# Designing a minibinder for the active-site face of thioredoxin

The surface around the active site of thioredoxin poses a problem of mixed chemistry. An exposed tryptophan, methionines and prolines offer nonpolar surface, but they lie among polar backbone groups and beside an acidic side chain. A binder has to cover the nonpolar patches while compensating any polar group that it shields from water.

Target sequence: MSAVIITKDNFQQEVINSDKPVLLDFWAPWCGPCKMVSPIIDEIADEVFTLKVGKINVDEQQELAAEFKVMSIPTLAVVKGGVVVKKSVGAKSKADILDLVAQ

Starting sequence of the 90-residue minibinder: EFQSFALQAIVDEKTIPFLRKLVRKEAKKKYGDNFKVKKRREGDWNVFEFINTKDKDSRMVFYYKGNQVRLSFWGVDKKYFEFFLALLLQ

The predicted pose of the binder on its target:
């Protein structure tokens, strides 16, 4: 399943009301390190069927970035049952991201 | 430990030349004589890239437009993240 584009308009439905854990990737087009992470996020979305994967463009979704207290990008967040259970700052390897979501 | 990250902030306009010089100074500390500087434009943004000549995937990129700044750093020491976060976002 492809990663879902998350906006303020669909955040409640796609993230808060999700019956799966949600991995969120906060990114921006000008962020070089985000471009290293994005294909890894897409691979995880395609391979891990027990996980919903969303991407949040912080240039377009400043309120969402503020709610998650995103100070730098890329930032990964894990949401379970509508609650942020993990945040990870900086570019990460696929192995580290998979470990983050398994906790 | 190395980290790759990006930050943005609004700063005083007079801070821009200081930040550019500071990023260059930190690139010189990190890379020694093994870096090159590329200056370019990206849309309305002025861009300075300080690129490690021994590892092209390691670089420090400084963007500015008016009083807006962006940093995009690849493969740098983790202490640079904490340093620039504190500097720009306090």
């Amino acid at each position: 399943m492809s990663a879902v584009i998350i906006t303020k308009d669909n955040f409640q439905q796609e993230v808060i009301n999700s019956d799966k854990p949600v991995l969120l990737d906060f990114w921006a087009p000008w962020c070089g390190p985000c471009k290293m992470v994005s294909p890894i996020i897409d691979e995880i979305a395609d391979e891990v069927f027990t996980l919903k994967v969303g991407k949040i463009n912080v240039d377009e979704q400043q309120e969402l970035a503020a709610e998650f207290k995103v100070m730098s990008i890329p930032t990964l967040a894990v949401v379970k049952g509508g609650v942020v259970v993990k945040k990870s700052v900086g570019a990460k390897s696929k192995a580290d991201i998979l470990d983050l979501v398994a906790q | 430990e190395f980290q790759s990250f990006a930050l943005q902030a609004i700063v005083d306009e007079k801070t821009i030349p200081f930040l550019r010089k500071l990023v260059r100074k930190e690139a010189k500390k990190k890379y020694g004589d093994n870096f090159k500087v590329k200056k370019r434009r990206e849309g309305d943004w002025n861009v300075f890239e300080f690129i490690n000549t021994k590892d092209k995937d390691s670089r420090m990129v400084f963007y500015y437009k008016g009083n807006q700044v962006r940093l995009s750093f690849w493969g740098v020491d983790k202490k640079y993240f904490e340093f620039f976060l504190a500097l720009l976002l306090q």

Every structure and outcome described here is computed, and nothing has been measured.

In the starting model, binder Ser4 and Ala6, on strand 1, form backbone hydrogen bonds with target Ala91 and Ile73, respectively. On strand 5, binder Arg70 lies against target Trp30 and pairs with Asp59, while binder Trp74 covers target Gly32, Pro33 and Met36. The binder's second helix meets target Met71, Ser72 and Val89. Each variant is compared with the parent sequence, meaning the best design at that point.

## F5W and A6P

Together, F5W and A6P are predicted to be strongly deleterious, and no reliable complex emerges. In the parent sequence, binder Phe5 grazes target Pro33, Ile73 and Pro74, while Ala6 rests on target Trp30 and Cys31. Proline has no amide hydrogen and fits poorly in strands, so it may disrupt the backbone pairing with target Ile73, though the bulkier tryptophan could also contribute.

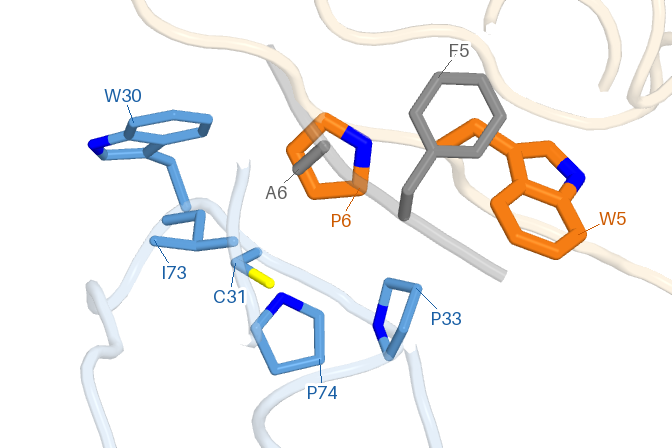
Binder substitutions A6P and F5W, with old side chains in gray, new ones in orange, and target Trp30, Cys31, Pro33, Ile73 and Pro74 in blue. In every panel, a dashed line is a polar contact in that particular model; the text counts only contacts that most of the models share.

## R70N and L85M

The variant with R70N and L85M is predicted to bind much worse and cannot be placed confidently on the target. Asparagine is short and neutral, so it cannot reproduce the salt bridge from binder Arg70 to target Asp59 and probably covers less of Trp30. Binder Leu85, on helix 2, only brushes target Met71 beforehand, but its share of the loss is unknown.

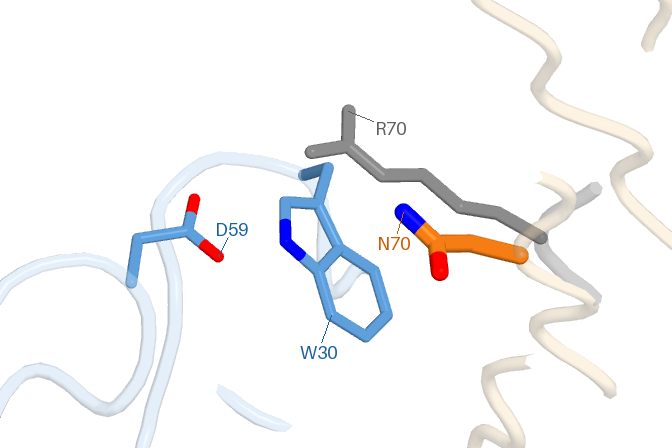
Binder substitution R70N beside target Trp30 and Asp59.

## L7V and R70V

With L7V and R70V, the design is expected to be a far weaker binder, and its bound arrangement is uncertain. In the parent sequence, binder Leu7 contacts target Ser72, and binder Arg70 reaches target Trp30 and Asp59. Valine shortens both side chains and removes a charge, plausibly leaving both patches less well covered.

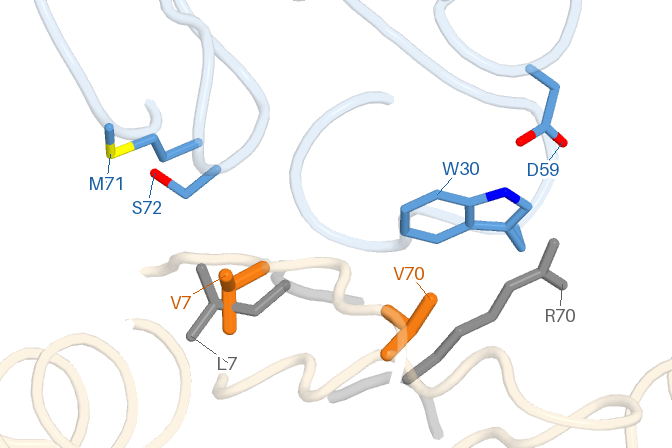
Binder substitutions L7V and R70V with target Trp30, Asp59, Met71 and Ser72.

## S4N and A6N

The pair S4N and A6N is predicted to be highly deleterious, yielding no trustworthy model of the complex. Both original binder residues hydrogen-bond to the target backbone, with Ser4 against target Pro33 and Ala6 against target Trp30 and Cys31. Where the chains approach so closely, there may be little room for asparagine or partners for its amide.

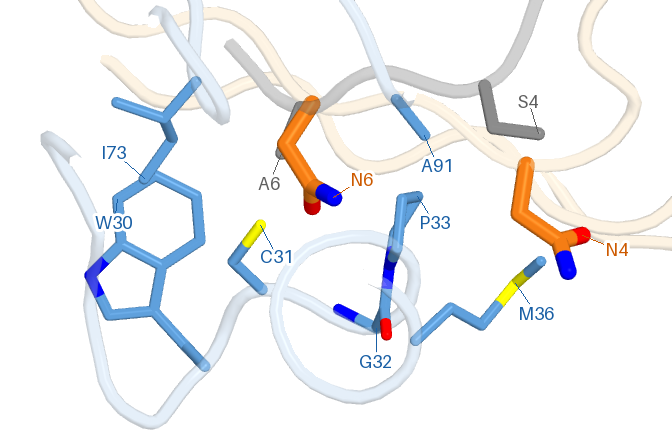
Binder substitutions S4N and A6N near target Trp30, Cys31, Pro33, Ile73 and Ala91.

## L7M and L89F

Combining L7M and L89F is predicted to be beneficial. Binder Met7 keeps the contact with target Ser72, and binder Phe89 keeps that with target Met71. Elsewhere, binder Gln8 gains a hydrogen bond to target Asp59, and binder Leu85 settles against target Met71. A flexible methionine and a broad aromatic ring may fit these surfaces more closely, although their effects cannot be separated. Both substitutions enter the parent sequence.

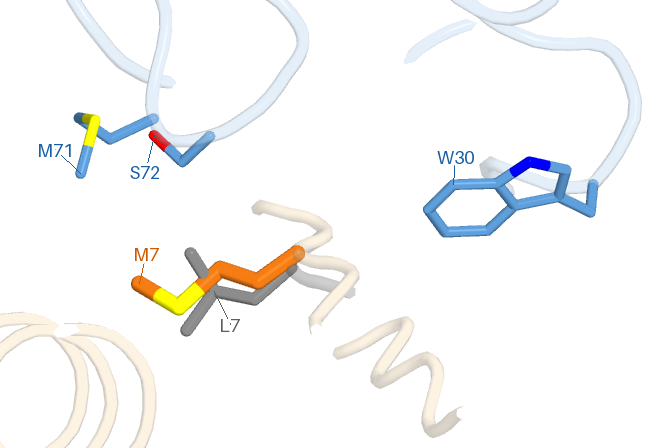
Binder substitution L7M with target Trp30, Met71 and Ser72.

## W74F and Q90N

The variant carrying W74F and Q90N is predicted to bind better. Binder Phe74 covers target Gly32, Pro33 and Met36 as tryptophan does, and binder Phe81 regains a contact with target Ser72 seen in the starting model. Neither glutamine nor asparagine at binder position 90 touches the target consistently. A neater fit of the smaller ring is thus a plausible, untested explanation. Both substitutions are carried forward.

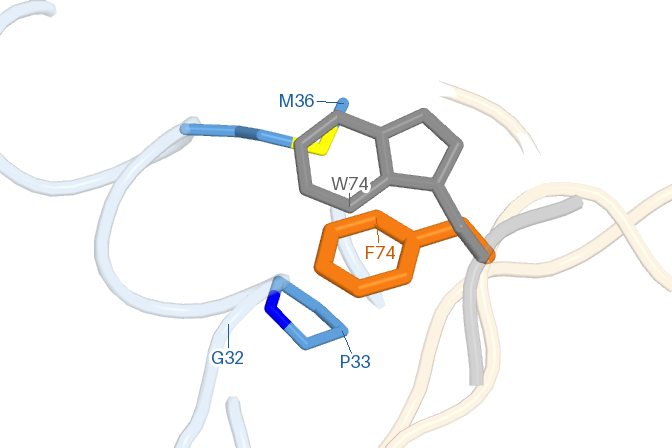
Binder substitution W74F against target Gly32, Pro33 and Met36.

## F5Y and Q8L

Introducing F5Y and Q8L is predicted to be strongly deleterious, and the complex is no longer modelled with confidence. Binder Gln8 lies on target Trp30 and hydrogen-bonds to Asp59, a bond that a leucine side chain cannot make. Binder Tyr5 adds a hydroxyl where phenylalanine skims nonpolar target residues. Either mismatch in polarity could be responsible.

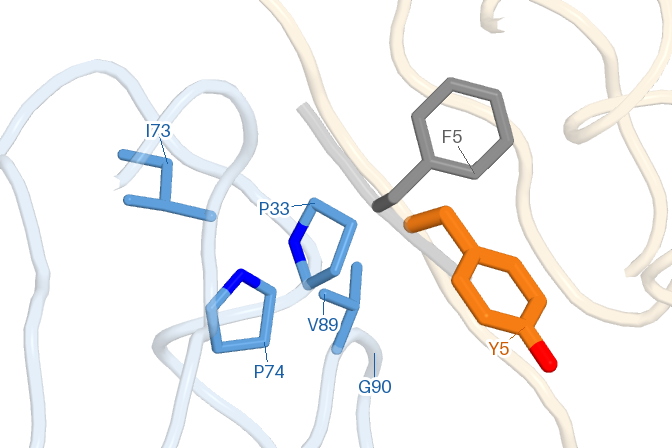
Binder substitution F5Y among target Pro33, Ile73, Pro74, Val89 and Gly90.

## F5Y and F74I

The F5Y and F74I variant is expected to be a much weaker binder. Binder Ile74 retains target Pro33 but loses Gly32 and Met36, suggesting that a branched chain cannot replace the flat ring. Binder Tyr5 now lies against target Val89 and Gly90, and binder Phe2 picks up target Met36. Meanwhile, binder Phe81 loses target Val89, and binder Ser72 loses its hydrogen bond to the backbone of target Gly32. The new contacts apparently do not repay these losses.

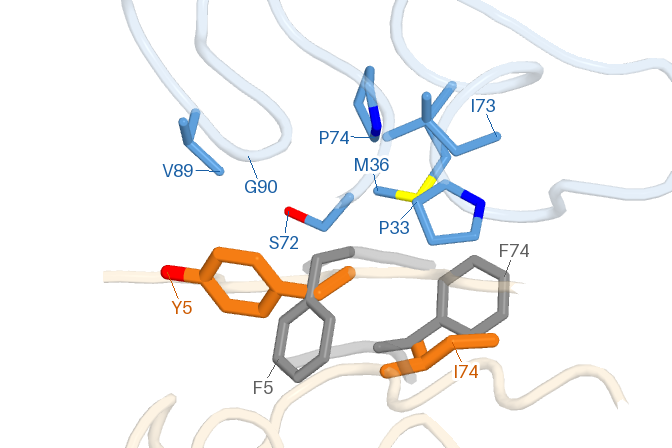
Binder substitutions F5Y and F74I with target Pro33, Met36, Val89 and Gly90.

## S58K and F81Y

With S58K and F81Y, the design is expected to be a stronger binder. Binder Tyr81 rests on target Ser72 and Val89 just as phenylalanine does, and binder position 58, on strand 4, has no persistent target contact before or after. The contacts therefore do not explain the gain. Both substitutions join the parent sequence.

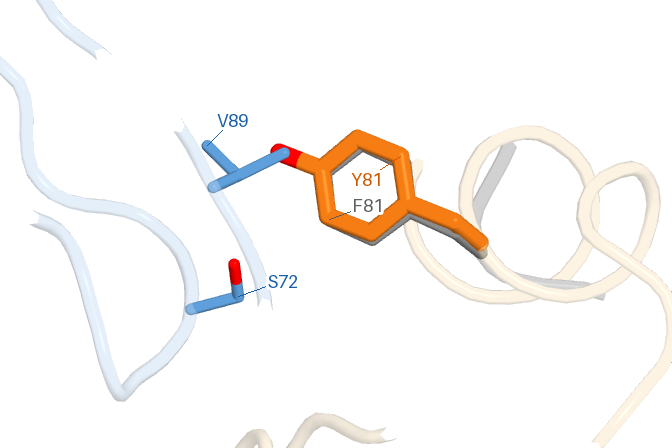
Binder substitution F81Y beside target Ser72 and Val89.

## F5G and L85H

The variant with F5G and L85H is predicted to bind far worse. Binder Gly5 still grazes target Pro33, Ile73 and Pro74, though no longer Gly90, and binder His85 stays on target Met71. Binder Tyr81 gains a hydrogen bond to target Ser72 but leaves Val89. Glycine may loosen strand 1, and histidine may be too polar a partner for methionine.

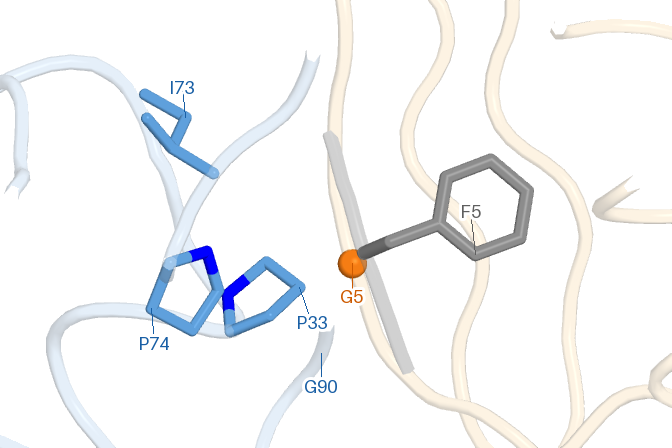
Binder substitution F5G near target Pro33, Ile73, Pro74 and Gly90.

## Q8D and R70K

Pairing Q8D with R70K is predicted to be severely deleterious. Both binder positions stay against target Trp30, but Asp8 replaces the hydrogen bond to target Asp59 with a nearby negative charge, so repulsion is a likely cause. Binder Arg70 no longer forms a steady salt bridge in this parent sequence, but lysine may still cover the target's indole less well than a flat guanidinium group.

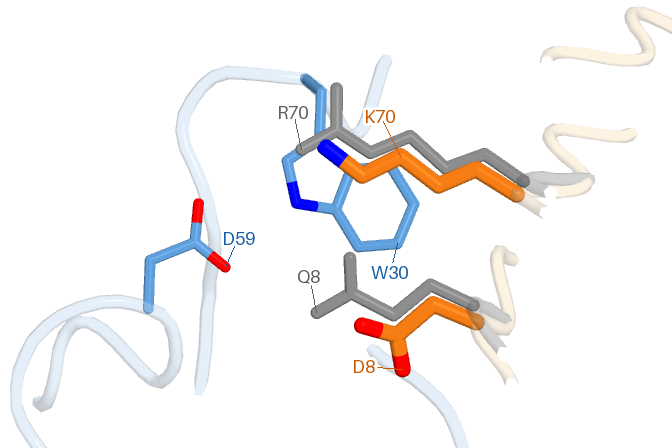
Binder substitutions Q8D and R70K beside target Trp30 and Asp59.

## R70Q and Y81R

The R70Q and Y81R variant is predicted to bind worse. Binder Gln70 remains on target Trp30, while binder Arg81 keeps target Ser72 and Val89 and adds a hydrogen bond to that serine. The contacts offer no clear reason for the decline, though partly burying a charge beside valine could cost more than the bond returns.

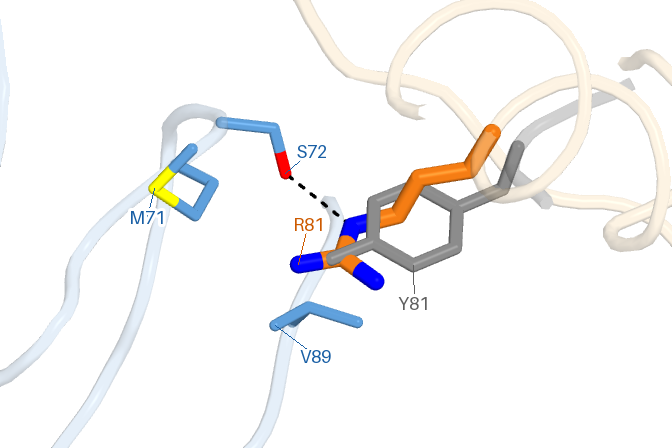
Binder substitution Y81R with target Met71, Ser72 and Val89.

## F5V and L85V

Together, F5V and L85V are predicted to be deleterious. Binder Val5 trades the light contacts of phenylalanine for packing against target Ser72, and binder Val85 still meets target Met71. Both side chains offer less nonpolar surface than before, and valine is less suited to a helix than leucine, either of which might account for the loss.

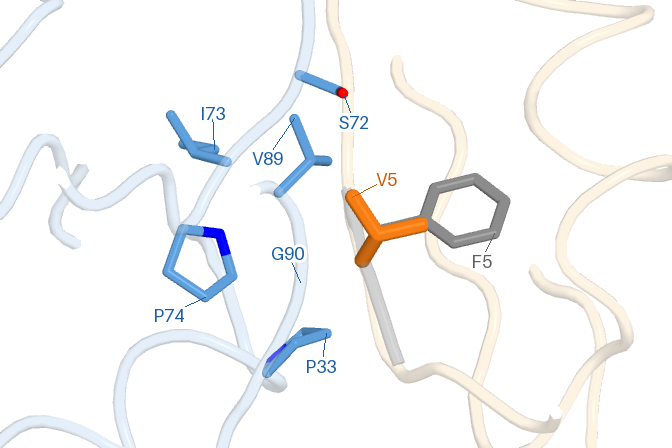
Binder substitution F5V among target Pro33, Ser72, Ile73 and Pro74.

## R70V and F74Y

The design with R70V and F74Y is expected to be a far weaker binder. Binder Val70 still touches target Trp30, and Tyr74 still spans target Gly32, Pro33 and Met36, but binder Gln8 loses its hydrogen bond to target Asp59. Arginine may help to position that glutamine, and the added hydroxyl may carry a cost of its own.

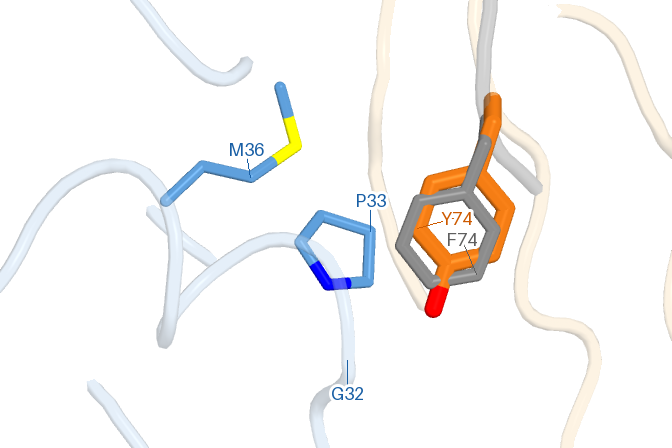
Binder substitution F74Y against target Gly32, Pro33 and Met36.

## A6V and L71V

The combination of A6V and L71V is predicted to be strongly deleterious. Binder Val6 keeps the contacts and backbone bond of alanine and also reaches target Pro33. On strand 5, binder Val71 loses leucine's faint contact with target Trp30, and the bond from binder Gln8 to target Asp59 disappears. Extra bulk at position 6 may shift strand 1, so an added contact need not mean a better fit.

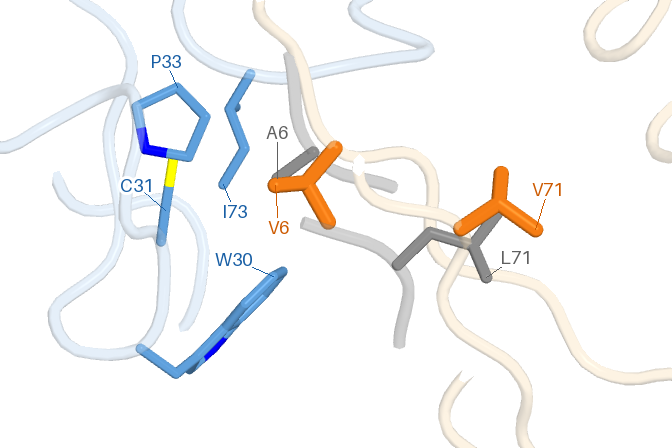
Binder substitutions A6V and L71V with target Trp30, Cys31, Pro33 and Ile73.

## A6M and F73M

The variant carrying A6M and F73M is predicted to bind much worse. Like valine, binder Met6 adds target Pro33 while keeping the backbone bond to Ile73. Binder Gln8 again loses target Asp59, and binder Phe74 loses target Met36, consistent with crowding. Binder position 73 only skims target Pro33 with either residue, but its substitution could affect the binder's own fold.

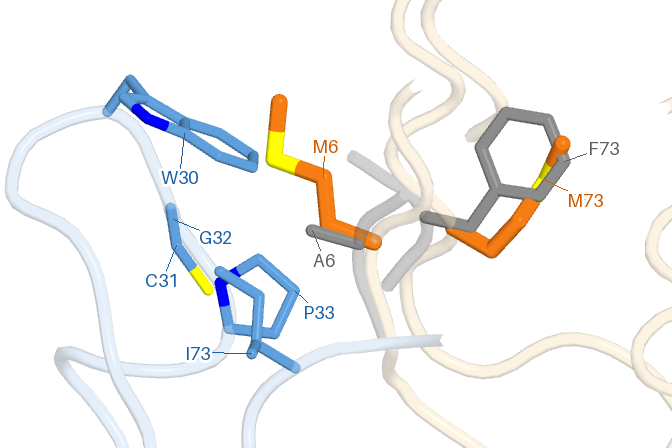
Binder substitutions A6M and F73M near target Trp30, Cys31, Gly32, Pro33 and Ile73.

## L71M and Y81W

Introducing L71M and Y81W is predicted to be highly deleterious. Binder Trp81 stays on target Val89 but exchanges packing against Ser72 for a hydrogen bond. Methionine at binder position 71 gives up the slight contact with target Trp30. The indole may be too large for its site, or replacing leucine may disturb the support for strand 5.

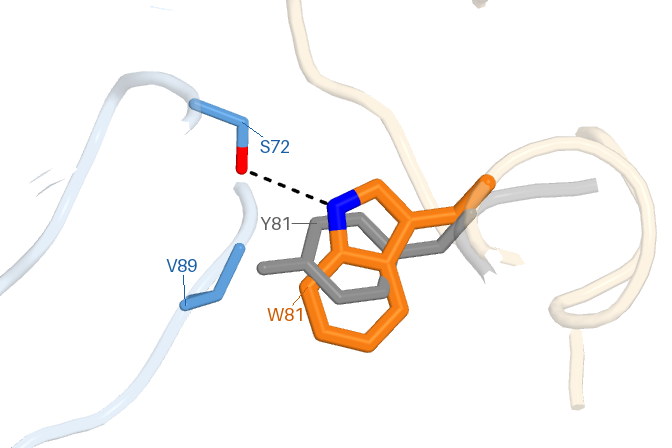
Binder substitution Y81W beside target Ser72 and Val89.

## R70M and L71N

With R70M and L71N, the design is expected to be a much weaker binder. Binder Met70 lies on target Trp30 and binder Asn71 grazes it, as their predecessors do, so the contacts leave this result unexplained. Losing a positive charge near target Asp59 or destabilizing the strand with asparagine are both possibilities.

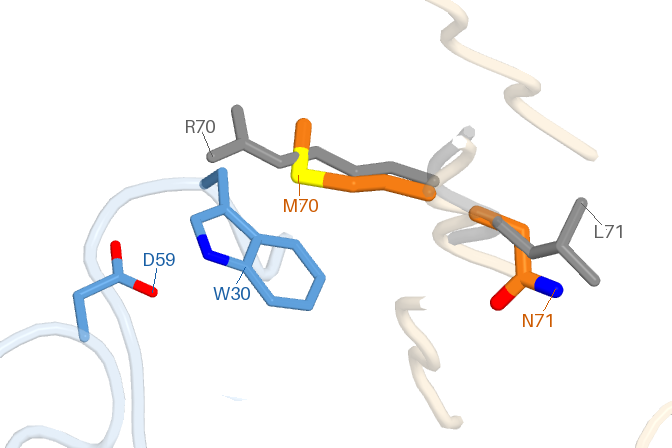
Binder substitutions R70M and L71N with target Trp30 and Asp59.

## The resulting design

The best design overall carries L7M, S58K, W74F, F81Y, L89F and Q90N. It is predicted to bind far better than the starting sequence, and its interface is modelled with confidence.

Final sequence: EFQSFAMQAIVDEKTIPFLRKLVRKEAKKKYGDNFKVKKRREGDWNVFEFINTKDKDKRMVFYYKGNQVRLSFFGVDKKYYEFFLALLFN

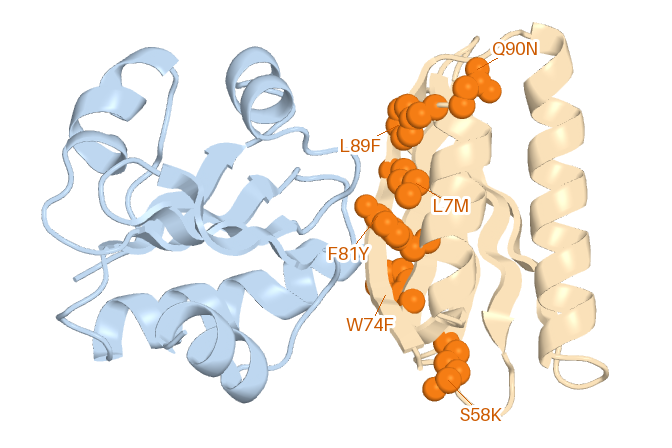
The whole final complex, with the target in pale blue, the binder in pale orange and side chains that differ from the start as orange spheres.

## What the predictions favor

The predictions favor a binder strand that approaches the target backbone closely, with Gln3, Ser4 and Ala6 hydrogen-bonding to target Val89, Ala91 and Ile73, respectively. Small side chains appear to suit binder positions 4 and 6, and phenylalanine is preferred at 5 despite its light contacts. At target Trp30, the favored binder pair is Arg70 and Gln8, whose neutral amide also bonds to target Asp59.

Around this strand, the models favor nonpolar and aromatic cover. Binder Phe74 spans target Gly32, Pro33 and Met36, binder Met7 meets target Ser72, binder Tyr81 bridges target Ser72 and Val89, and binder Leu85 and Phe89 share target Met71.

Because substitutions come in pairs, each single-position preference is an inference. Within that limit, the predictions argue against proline or added bulk at binder position 6, an acid or leucine at 8, and replacement of Phe5, Arg70 or Leu71. They also disfavor isoleucine or tyrosine at 74, arginine or tryptophan at 81, and methionine, histidine or valine at 85.